A tryptophan on a strand, with a tyrosine and two arginines nearby, marks the binding site on this PIN domain-containing protein from Methanobacteriaceae. The rest of the site is largely a helix mixing hydrophobic and polar side chains.

Target sequence: MEKTYKILDASAFINGFEPNDNLNYTVPEITYEVKDLKSKIHLDQIISDGKLIIKSPSEFYVNKLDNIISESGDDLRLSYPDRQLLSLALEINDLNGSAIVLSDDYSIQNVLKILNIPFNSIITKGINQVYNWVKTCEGCKKEYPADYPEDVCEICGSKIFKRRIRN

The binder is an 89-residue minibinder with three helices, and its starting sequence is: NEAERRHKAFIRKLLGFLKDAIQELKDHPDNPENDELIGDTDLLIRTTRKYLKKLDPNDPEVKAFAKELKADVKEYERVDREDIERKNQ

Structure prediction before any mutation:
């Protein structure tokens, strides 16, 4: 069976991409762009599960990419992490088989078109858990919306308190 | 084995994040973003427990992680309770 290697941009980790195999790659420089705590936890969880390989591209493929993008003028629009990611994608596509890049970045996608490497945008599907507040009657335990304007229960007259809903 | 080493490394990172989150909650109790940080802290605790269960409970390092987590959870519960009390005033 032909293997497809997924090359992951930072947006994959921010948007909750869930790997279902161990053919997932990124470069160290992309991991440094993941700054939000929930996204860092997600990234480190994928690493812990052995489903992500963090690998730097060879100098040969870095130079090969640089030559290609210098001719097109795209080198001025790409960050250093972007160039590392694209170099790795080029290397894996050339040496290992079929690569696909998961990125929402238009500049990355345009270079992938030049390289004839397929890509998909990442659609945000995960919702990070955000605590909701409710108001709860101390006496009868009736729940009210968090924005309920009064501090006394309409049923029993006991005080109502804010409390977190934990999922 | 290699999976055990990866899981231990992850638990160490999680415990570091947990201490930092608890300290932030203590240092800035009036920060309007604290509800999100409390949510992140609960995620850190759940995830640390999940990955501790994947390791040998008789391993001294695993026992040390579990002891550290237990202490951090006690401190977090105190901080969270104080936050709820302030918001009820």
């Amino acid at each position: 069976m032909e293997k497809t290697y997924k090359i992951l941009d930072a947006s994959a980790f921010i948007n909750g991409f869930e790997p279902n195999d161990n053919l997932n790659y990124t470069v160290p420089e992309i991991t440094y762009e993941v700054k939000d705590l929930k996204s860092k936890i997600h990234l480190d969880q994928i690493i812990s599960d052995g489903k992500l390989i963090i690998k730097s591209p060879s100098e040969f493929y870095v130079n090969k990419l640089d030559n290609i993008i210098s001719e097109s003028g795209d080198d001025l629009r790409l960050s250093y992490p972007d160039r590392q990611l694209l170099s790795l994608a080029l290397e894996i596509n050339d040496l290992n088989g079929s690569a696909i890049v998961l990125s929402d970045d238009y500049s990355i996608q345009n270079v992938l078109k030049i390289l004839n490497i397929p890509f998909n945008s990442i659609i945000t599907k995960g919702i990070n858990q955000v605590y909701n507040w409710v108001k709860t009657c101390e006496g009868c335990k009736k729940e009210y919306p968090a924005d309920y304007p009064e501090d006394v229960c309409e049923i029993c007259g006991s005080k109502i308190f804010k409390r977190r809903i934990r999922n | 084995n290699e999976a055990e080493r990866r899981h231990k490394a992850f638990i160490r990172k999680l415990l570091g994040f947990l201490k930092d989150a608890i300290q932030e909650l203590k240092d800035h109790p009036d920060n309007p973003e604290n509800d999100e940080l409390i949510g992140d802290t609960d995620l850190l605790i759940r995830t640390t427990r999940k990955y501790l269960k994947k390791l040998d409970p008789n391993d001294p390092e695993v026992k040390a992680f579990a002891k550290e987590l237990k202490a951090d959870v006690k401190e977090y519960e105190r901080v969270d309770r104080e936050d709820i009390e302030r918001k009820n005033q």

All structures and binding effects described here are computed, not measured. Each design is made from the best one so far, called the template, and compared with it. Mutations are always in the binder.

How would D35E change the interaction with the target?

Prediction: It would weaken it. Asp35, on the binder's second helix, lies against target Trp133 and hydrogen-bonds to it. Glutamate keeps the charge but adds a methylene, which may carry the carboxylate past its partner. The variant has no reliable pose in which to check this, and the template stays unchanged.

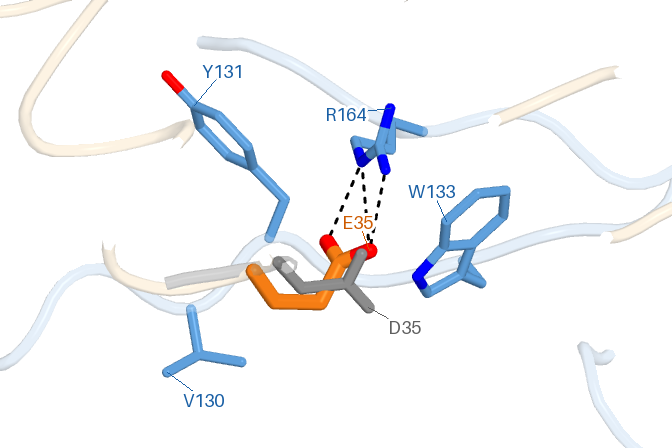
D35E is shown with the old side chain gray, the new one orange, and target Val130, Tyr131, Trp133 and Arg164 blue. Here and below, any dashes link polar atoms that lie close in one sampled model; the text counts only contacts that most of the models share.

What happens to binding when the binder carries F10E/E36N/K50A?

Prediction: Binding probably deteriorates. In the template, Phe10 on the first helix rests against target Asp44, Gln45 and Ser48, while binder Glu36 has no steady partner and Lys50 only grazes target Gln45. Replacing a ring with an acid beside Asp44 could cost packing and add repulsion, but the mutations come together and the variant cannot be placed with confidence. None is kept.

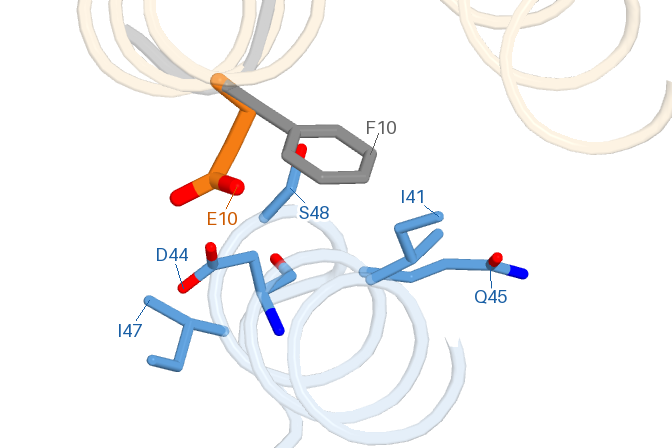
F10E is overlaid on the template's pose near target Asp44, Gln45 and Ser48.

Does D40L/R46Y/I84S leave binding intact?

Prediction: Yes, essentially untouched. Binder Asp40 contacts target Leu37 and forms a salt bridge with Lys38, whereas leucine simply leans on that lysine. Tyr46 loses the arginine's hydrogen bond to target Gln129, and binder Leu43 leaves target Ile41. In return, Ser84 hydrogen-bonds to target Arg164, which isoleucine hardly reaches. Gains and losses may cancel, and the template stands.

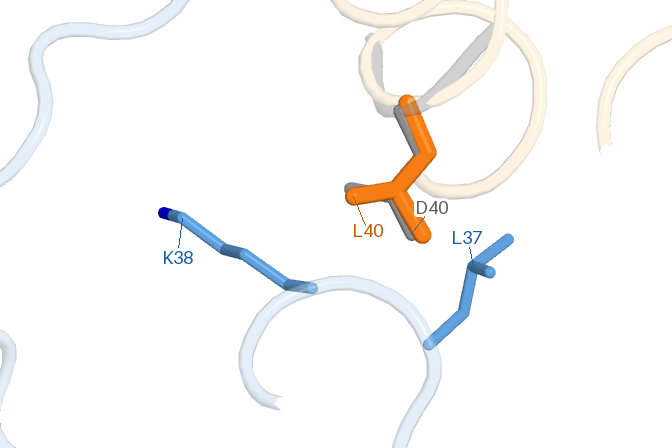
D40L is shown beside target Leu37 and Lys38.

Would F10R likely compromise the binder's hold on the target?

Prediction: Yes, it likely would. Here Phe10 changes alone. Arginine could in principle pair with target Asp44, yet no dependable pose emerges, and the mutation is dropped. Both charged replacements appear in poorer designs, suggesting that the surface formed by target Asp44, Gln45 and Ser48 prefers a flat, nonpolar ring.

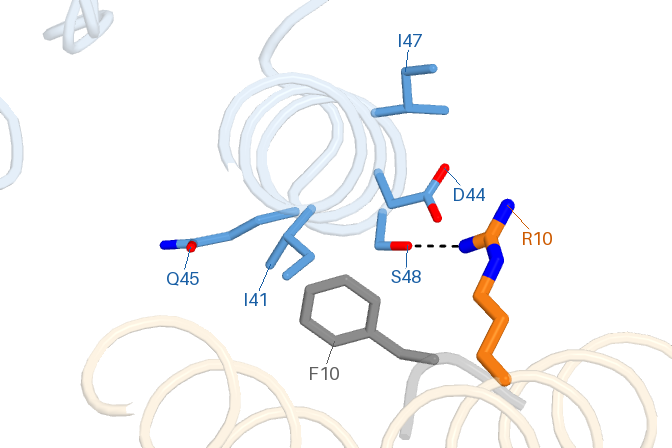
F10R appears with target Ile41, Asp44, Gln45 and Ser48.

Where does the H7N variant land relative to the template?

Prediction: Below it. His7, on the binder's first helix, hydrogen-bonds to both the side chain and the backbone of target Ser48. Asparagine can also form hydrogen bonds, but it is shorter and may not span the gap. Its placement is uncertain, and histidine stays.

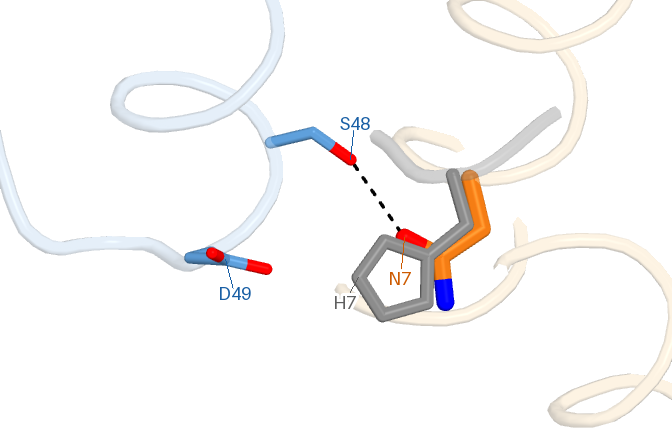
H7N is drawn with target Ser48 and Asp49.

What does Y51Q do to the strength of the complex?

Prediction: It weakens it. Tyr51, on the binder's second helix, lies across target Gln45 and Asp49 and hydrogen-bonds to the latter. Glutamine is polar but lacks the ring's breadth and reach, which may explain the loss, although the variant yields no trustworthy pose. Tyrosine is retained.

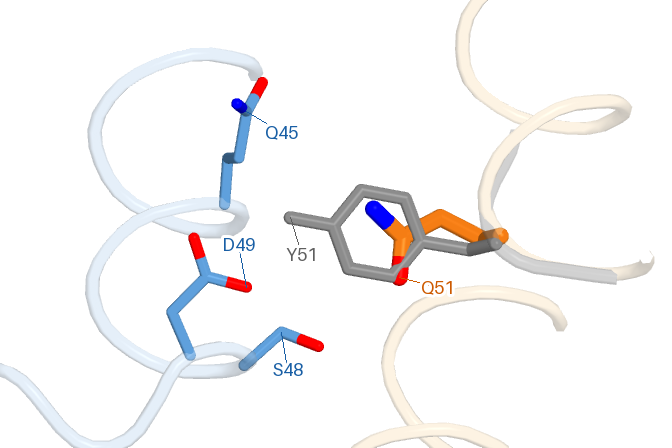
Y51Q is laid onto the template's pose beside target Gln45, Ser48 and Asp49.

How would D42F change the interaction with the target?

Prediction: It would strengthen it. Asp42, on the binder's second helix, touches and hydrogen-bonds to target Tyr131 and forms a salt bridge with Arg166. Phenylalanine instead settles against target Val130 and Arg166. Elsewhere, new backbone hydrogen bonds link binder Asp80 to target Arg164 and binder Lys87 to target Lys162. Covering nonpolar surface may be worth more here than polar pairings that compete with water. D42F enters the template.

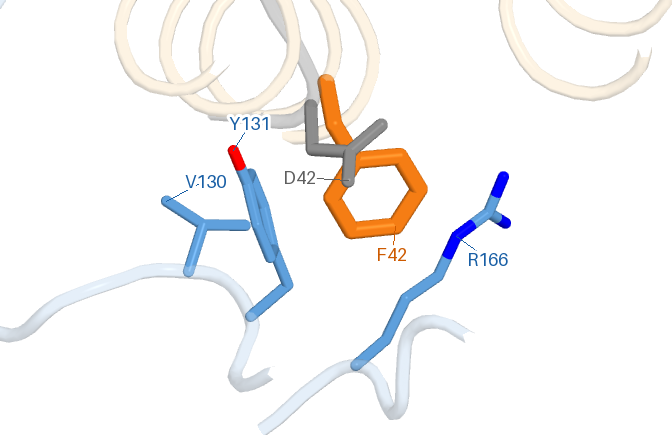
D42F is shown among target Val130, Tyr131 and Arg166.

What happens to binding when the binder carries L37F?

Prediction: Binding probably deteriorates. The binder's Leu37, on its second helix, only brushes the target residue that happens also to be Leu37. A bulkier ring might crowd the interface or the binder's own helices, but with no reliable pose, the contacts do not settle the cause. Leucine stays.

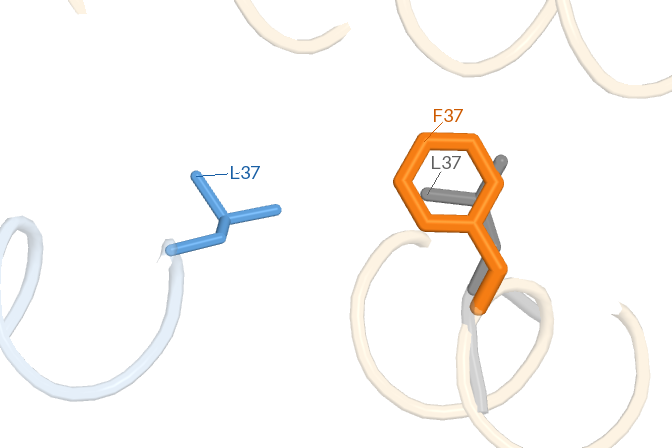
The binder's L37F is shown next to the target's Leu37.

Does R46P leave binding intact?

Prediction: No, it impairs binding. In the current template, Arg46 just grazes target Asn167, and proline makes no lasting contact. Binder Leu43 also shifts from target Ile41 to Val130. Since the earlier design containing Tyr46 holds level, the likelier problem is proline itself, which lacks the backbone hydrogen a helix needs and may distort the second helix. It is not kept.

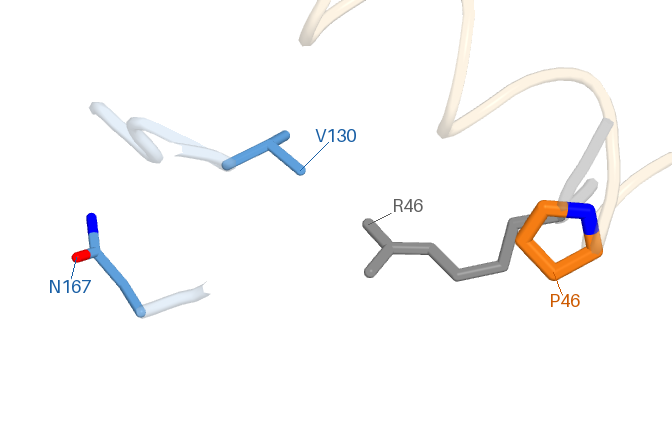
R46P is drawn with target Val130 and Asn167.

Would A66R likely compromise the binder's hold on the target?

Prediction: Unlikely; the hold would probably tighten. Position 66 is on the binder's third helix, and neither alanine nor arginine there touches the target consistently, so the contacts do not explain the gain. A66R is carried forward.

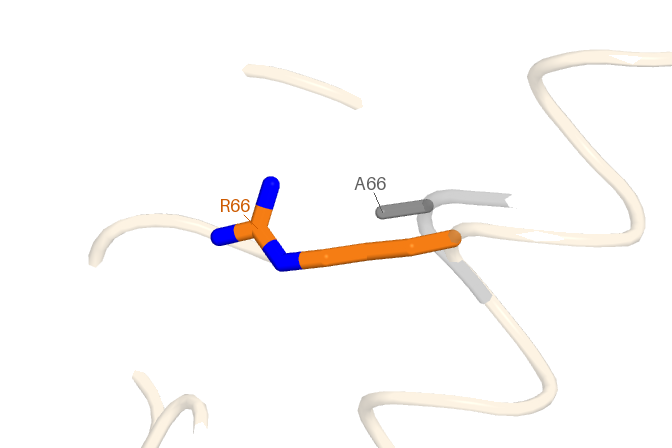
A66R is shown with no target residue close enough to draw.

Where does the I38E/D83Q/I84N variant land relative to the template?

Prediction: Far below it. In the template, Ile38 presses against target Tyr131 and Arg164, Asp83 forms a salt bridge with that arginine, and Ile84 sits against target Trp133 and Arg164. The mutations make both hydrophobic side chains polar and neutralize the aspartate, and no convincing pose remains. The support around Arg164 probably suffers, though no single mutation can be blamed. All are discarded.

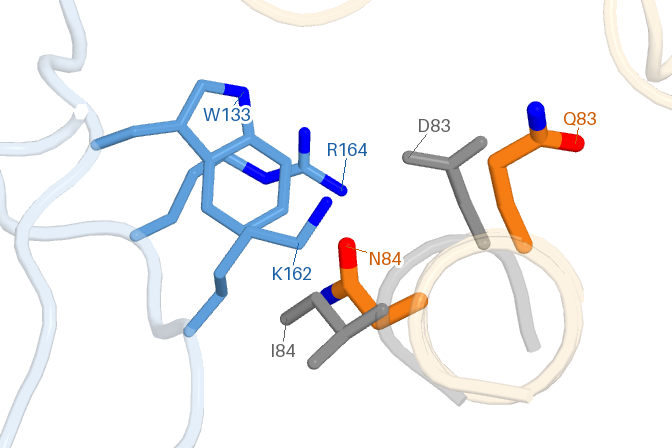
I84N and D83Q are overlaid on the template's pose near target Trp133, Lys162 and Arg164.

What does F17M/G39S do to the strength of the complex?

Prediction: It strengthens it. On the binder's first helix, Met17 preserves phenylalanine's contact with target Leu37. On the second, Gly39 scarcely meets target Val130 and Tyr131, whereas serine hydrogen-bonds to the backbone of Val130. That bond is a plausible source of the gain, as is replacing a flexible glycine within a helix, but neither mutation is tested alone. Both join the template.

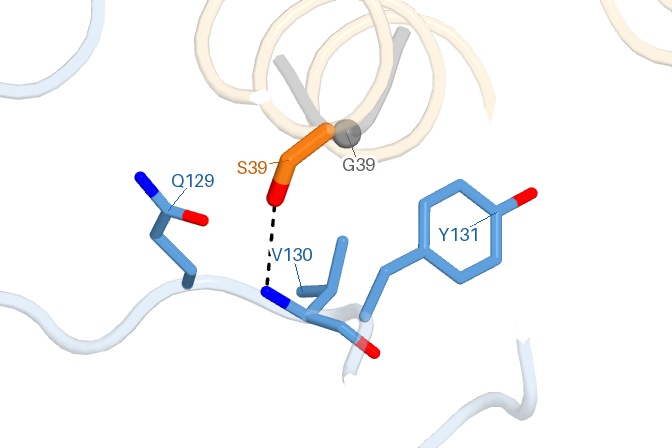
G39S appears beside target Gln129, Val130 and Tyr131.

How would I38F/F65M/Y76F change the interaction with the target?

Prediction: It would strengthen it. Binder Phe38 keeps isoleucine's contact with target Arg164 but not with Tyr131. On the third helix, Phe76 rests against Tyr131 where tyrosine offers a hydrogen bond, and binder Asp80 now hydrogen-bonds to Tyr131 instead. Position 65 has no steady target contact either way. Binder Arg46 also gains contact with target Val130 and a hydrogen bond to the Asn167 backbone. Tyr131 may benefit from having both a nonpolar neighbor and an acidic partner, but the credit belongs to the set, which is carried forward.

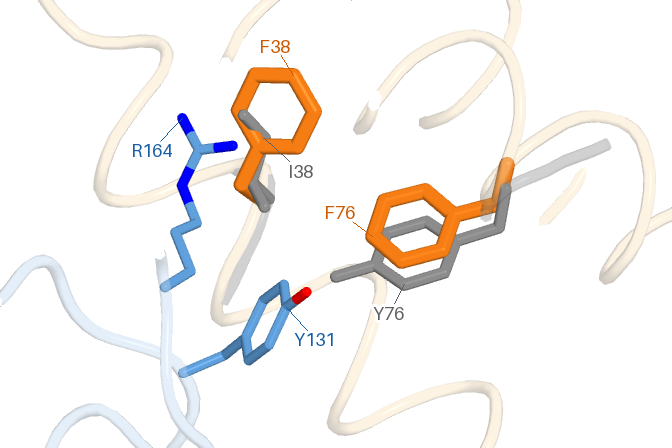
I38F and Y76F are shown with target Tyr131 and Arg164.

What happens to binding when the binder carries L43Y?

Prediction: Binding probably deteriorates. Leu43, on the binder's second helix, spans target Ile41 and Val130. Tyrosine keeps Ile41 but trades Val130 for target Lys38. Binder Ser39 gains a hydrogen bond to that lysine while binder Glu36 loses its salt bridge to it, and among other shifts, binder His7 loses a hydrogen bond to target Ser48. The larger ring seems to unsettle the wider fit, and leucine stays.

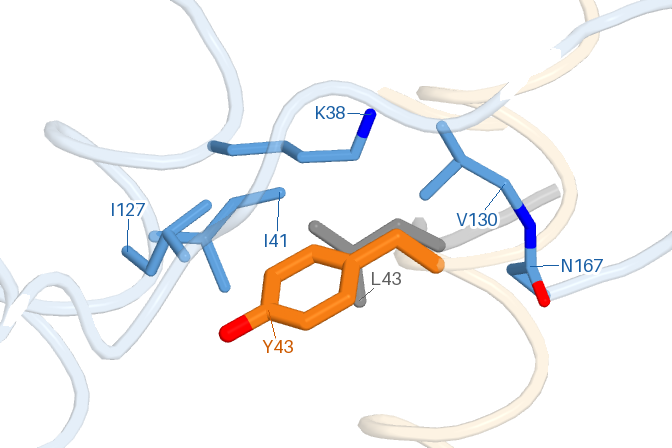
L43Y is drawn among target Lys38, Ile41, Ile127, Val130 and Asn167.

Does H7F/L14F/D83Y leave binding intact?

Prediction: No, it impairs binding severely. Binder Phe7 only skims target Ser48, without histidine's hydrogen bonds. Position 14 moves from target Ile41 to Asp44, and Tyr83 lies on target Trp133 in place of the salt bridge to Arg164. Some contacts form elsewhere, but binder Asp35 also loses its bridge to Arg164, binder Met17 leaves target Leu37, and binder Arg46 approaches the like-charged target Arg166. Lost polar pairing plausibly contributes, although the mutations cannot be judged separately. None is kept.

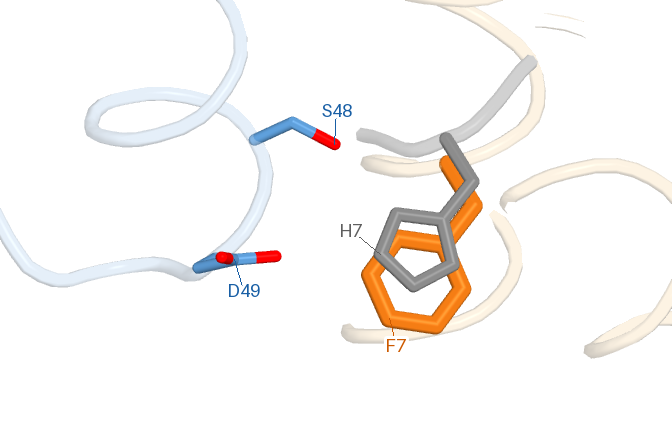
H7F is shown beside target Ser48 and Asp49.

Would L44A likely compromise the binder's hold on the target?

Prediction: Unlikely; the hold would probably tighten. Leu44, on the binder's second helix, sits against target Ile41, which alanine hardly reaches. Yet binder Met17 gains contact with target Lys40, and binder Asp40 with target Lys38. Removing bulk may let the neighboring side chains settle closer to the target helix. L44A is kept.

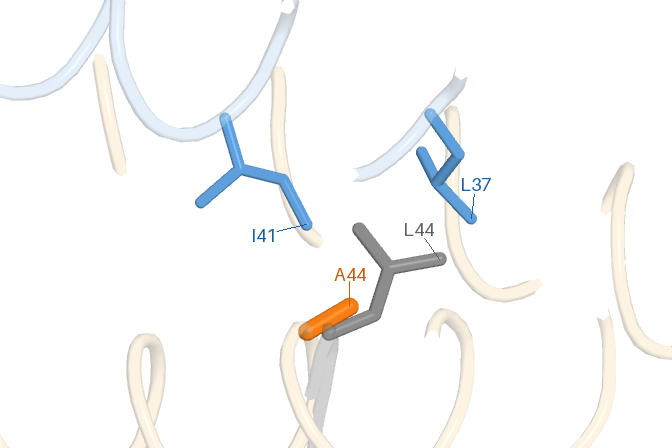
L44A is drawn with target Leu37 and Ile41.

The best design overall carries F17M/I38F/G39S/D42F/L44A/F65M/A66R/Y76F. It is predicted to be far better than the start, and its interface is modelled with confidence.

Final sequence: NEAERRHKAFIRKLLGMLKDAIQELKDHPDNPENDELFSDTFLAIRTTRKYLKKLDPNDPEVKAMRKELKADVKEFERVDREDIERKNQ

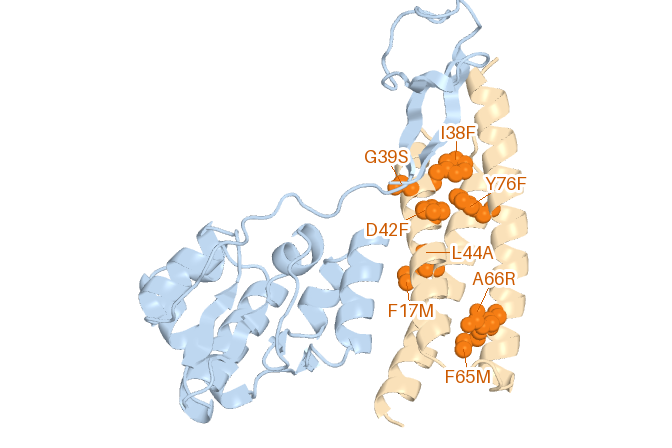
The final complex shows the target in pale blue and the binder in pale orange, with side chains that differ from the start as orange spheres.

Along the target helix, the predictions favor a binder with histidine at 7 to hydrogen-bond to Ser48, phenylalanine at 10 to cover Asp44 and Gln45, and tyrosine at 51 to reach Asp49. Around target Leu37 and Ile41, they favor nonpolar side chains of modest size: leucine at 14 and 43, methionine at 17 and just alanine at 44.

Across the target's strands and loops, they favor a short acid at binder position 35 for Trp133 and phenylalanine at 42 for Val130 and Arg166. The best model also has serine at 39 bonding to the target backbone, phenylalanines at 38 and 76 against Arg164 and Tyr131, isoleucine at 84 on Trp133, and aspartates at 80 and 83 paired with Arg164, though none of these is tested alone.

The predictions argue against charge at binder position 10, a longer acid at 35, aromatic bulk at 37 or 43, proline at 46, and combinations that strip away the acidic and hydrophobic partners of target Arg164.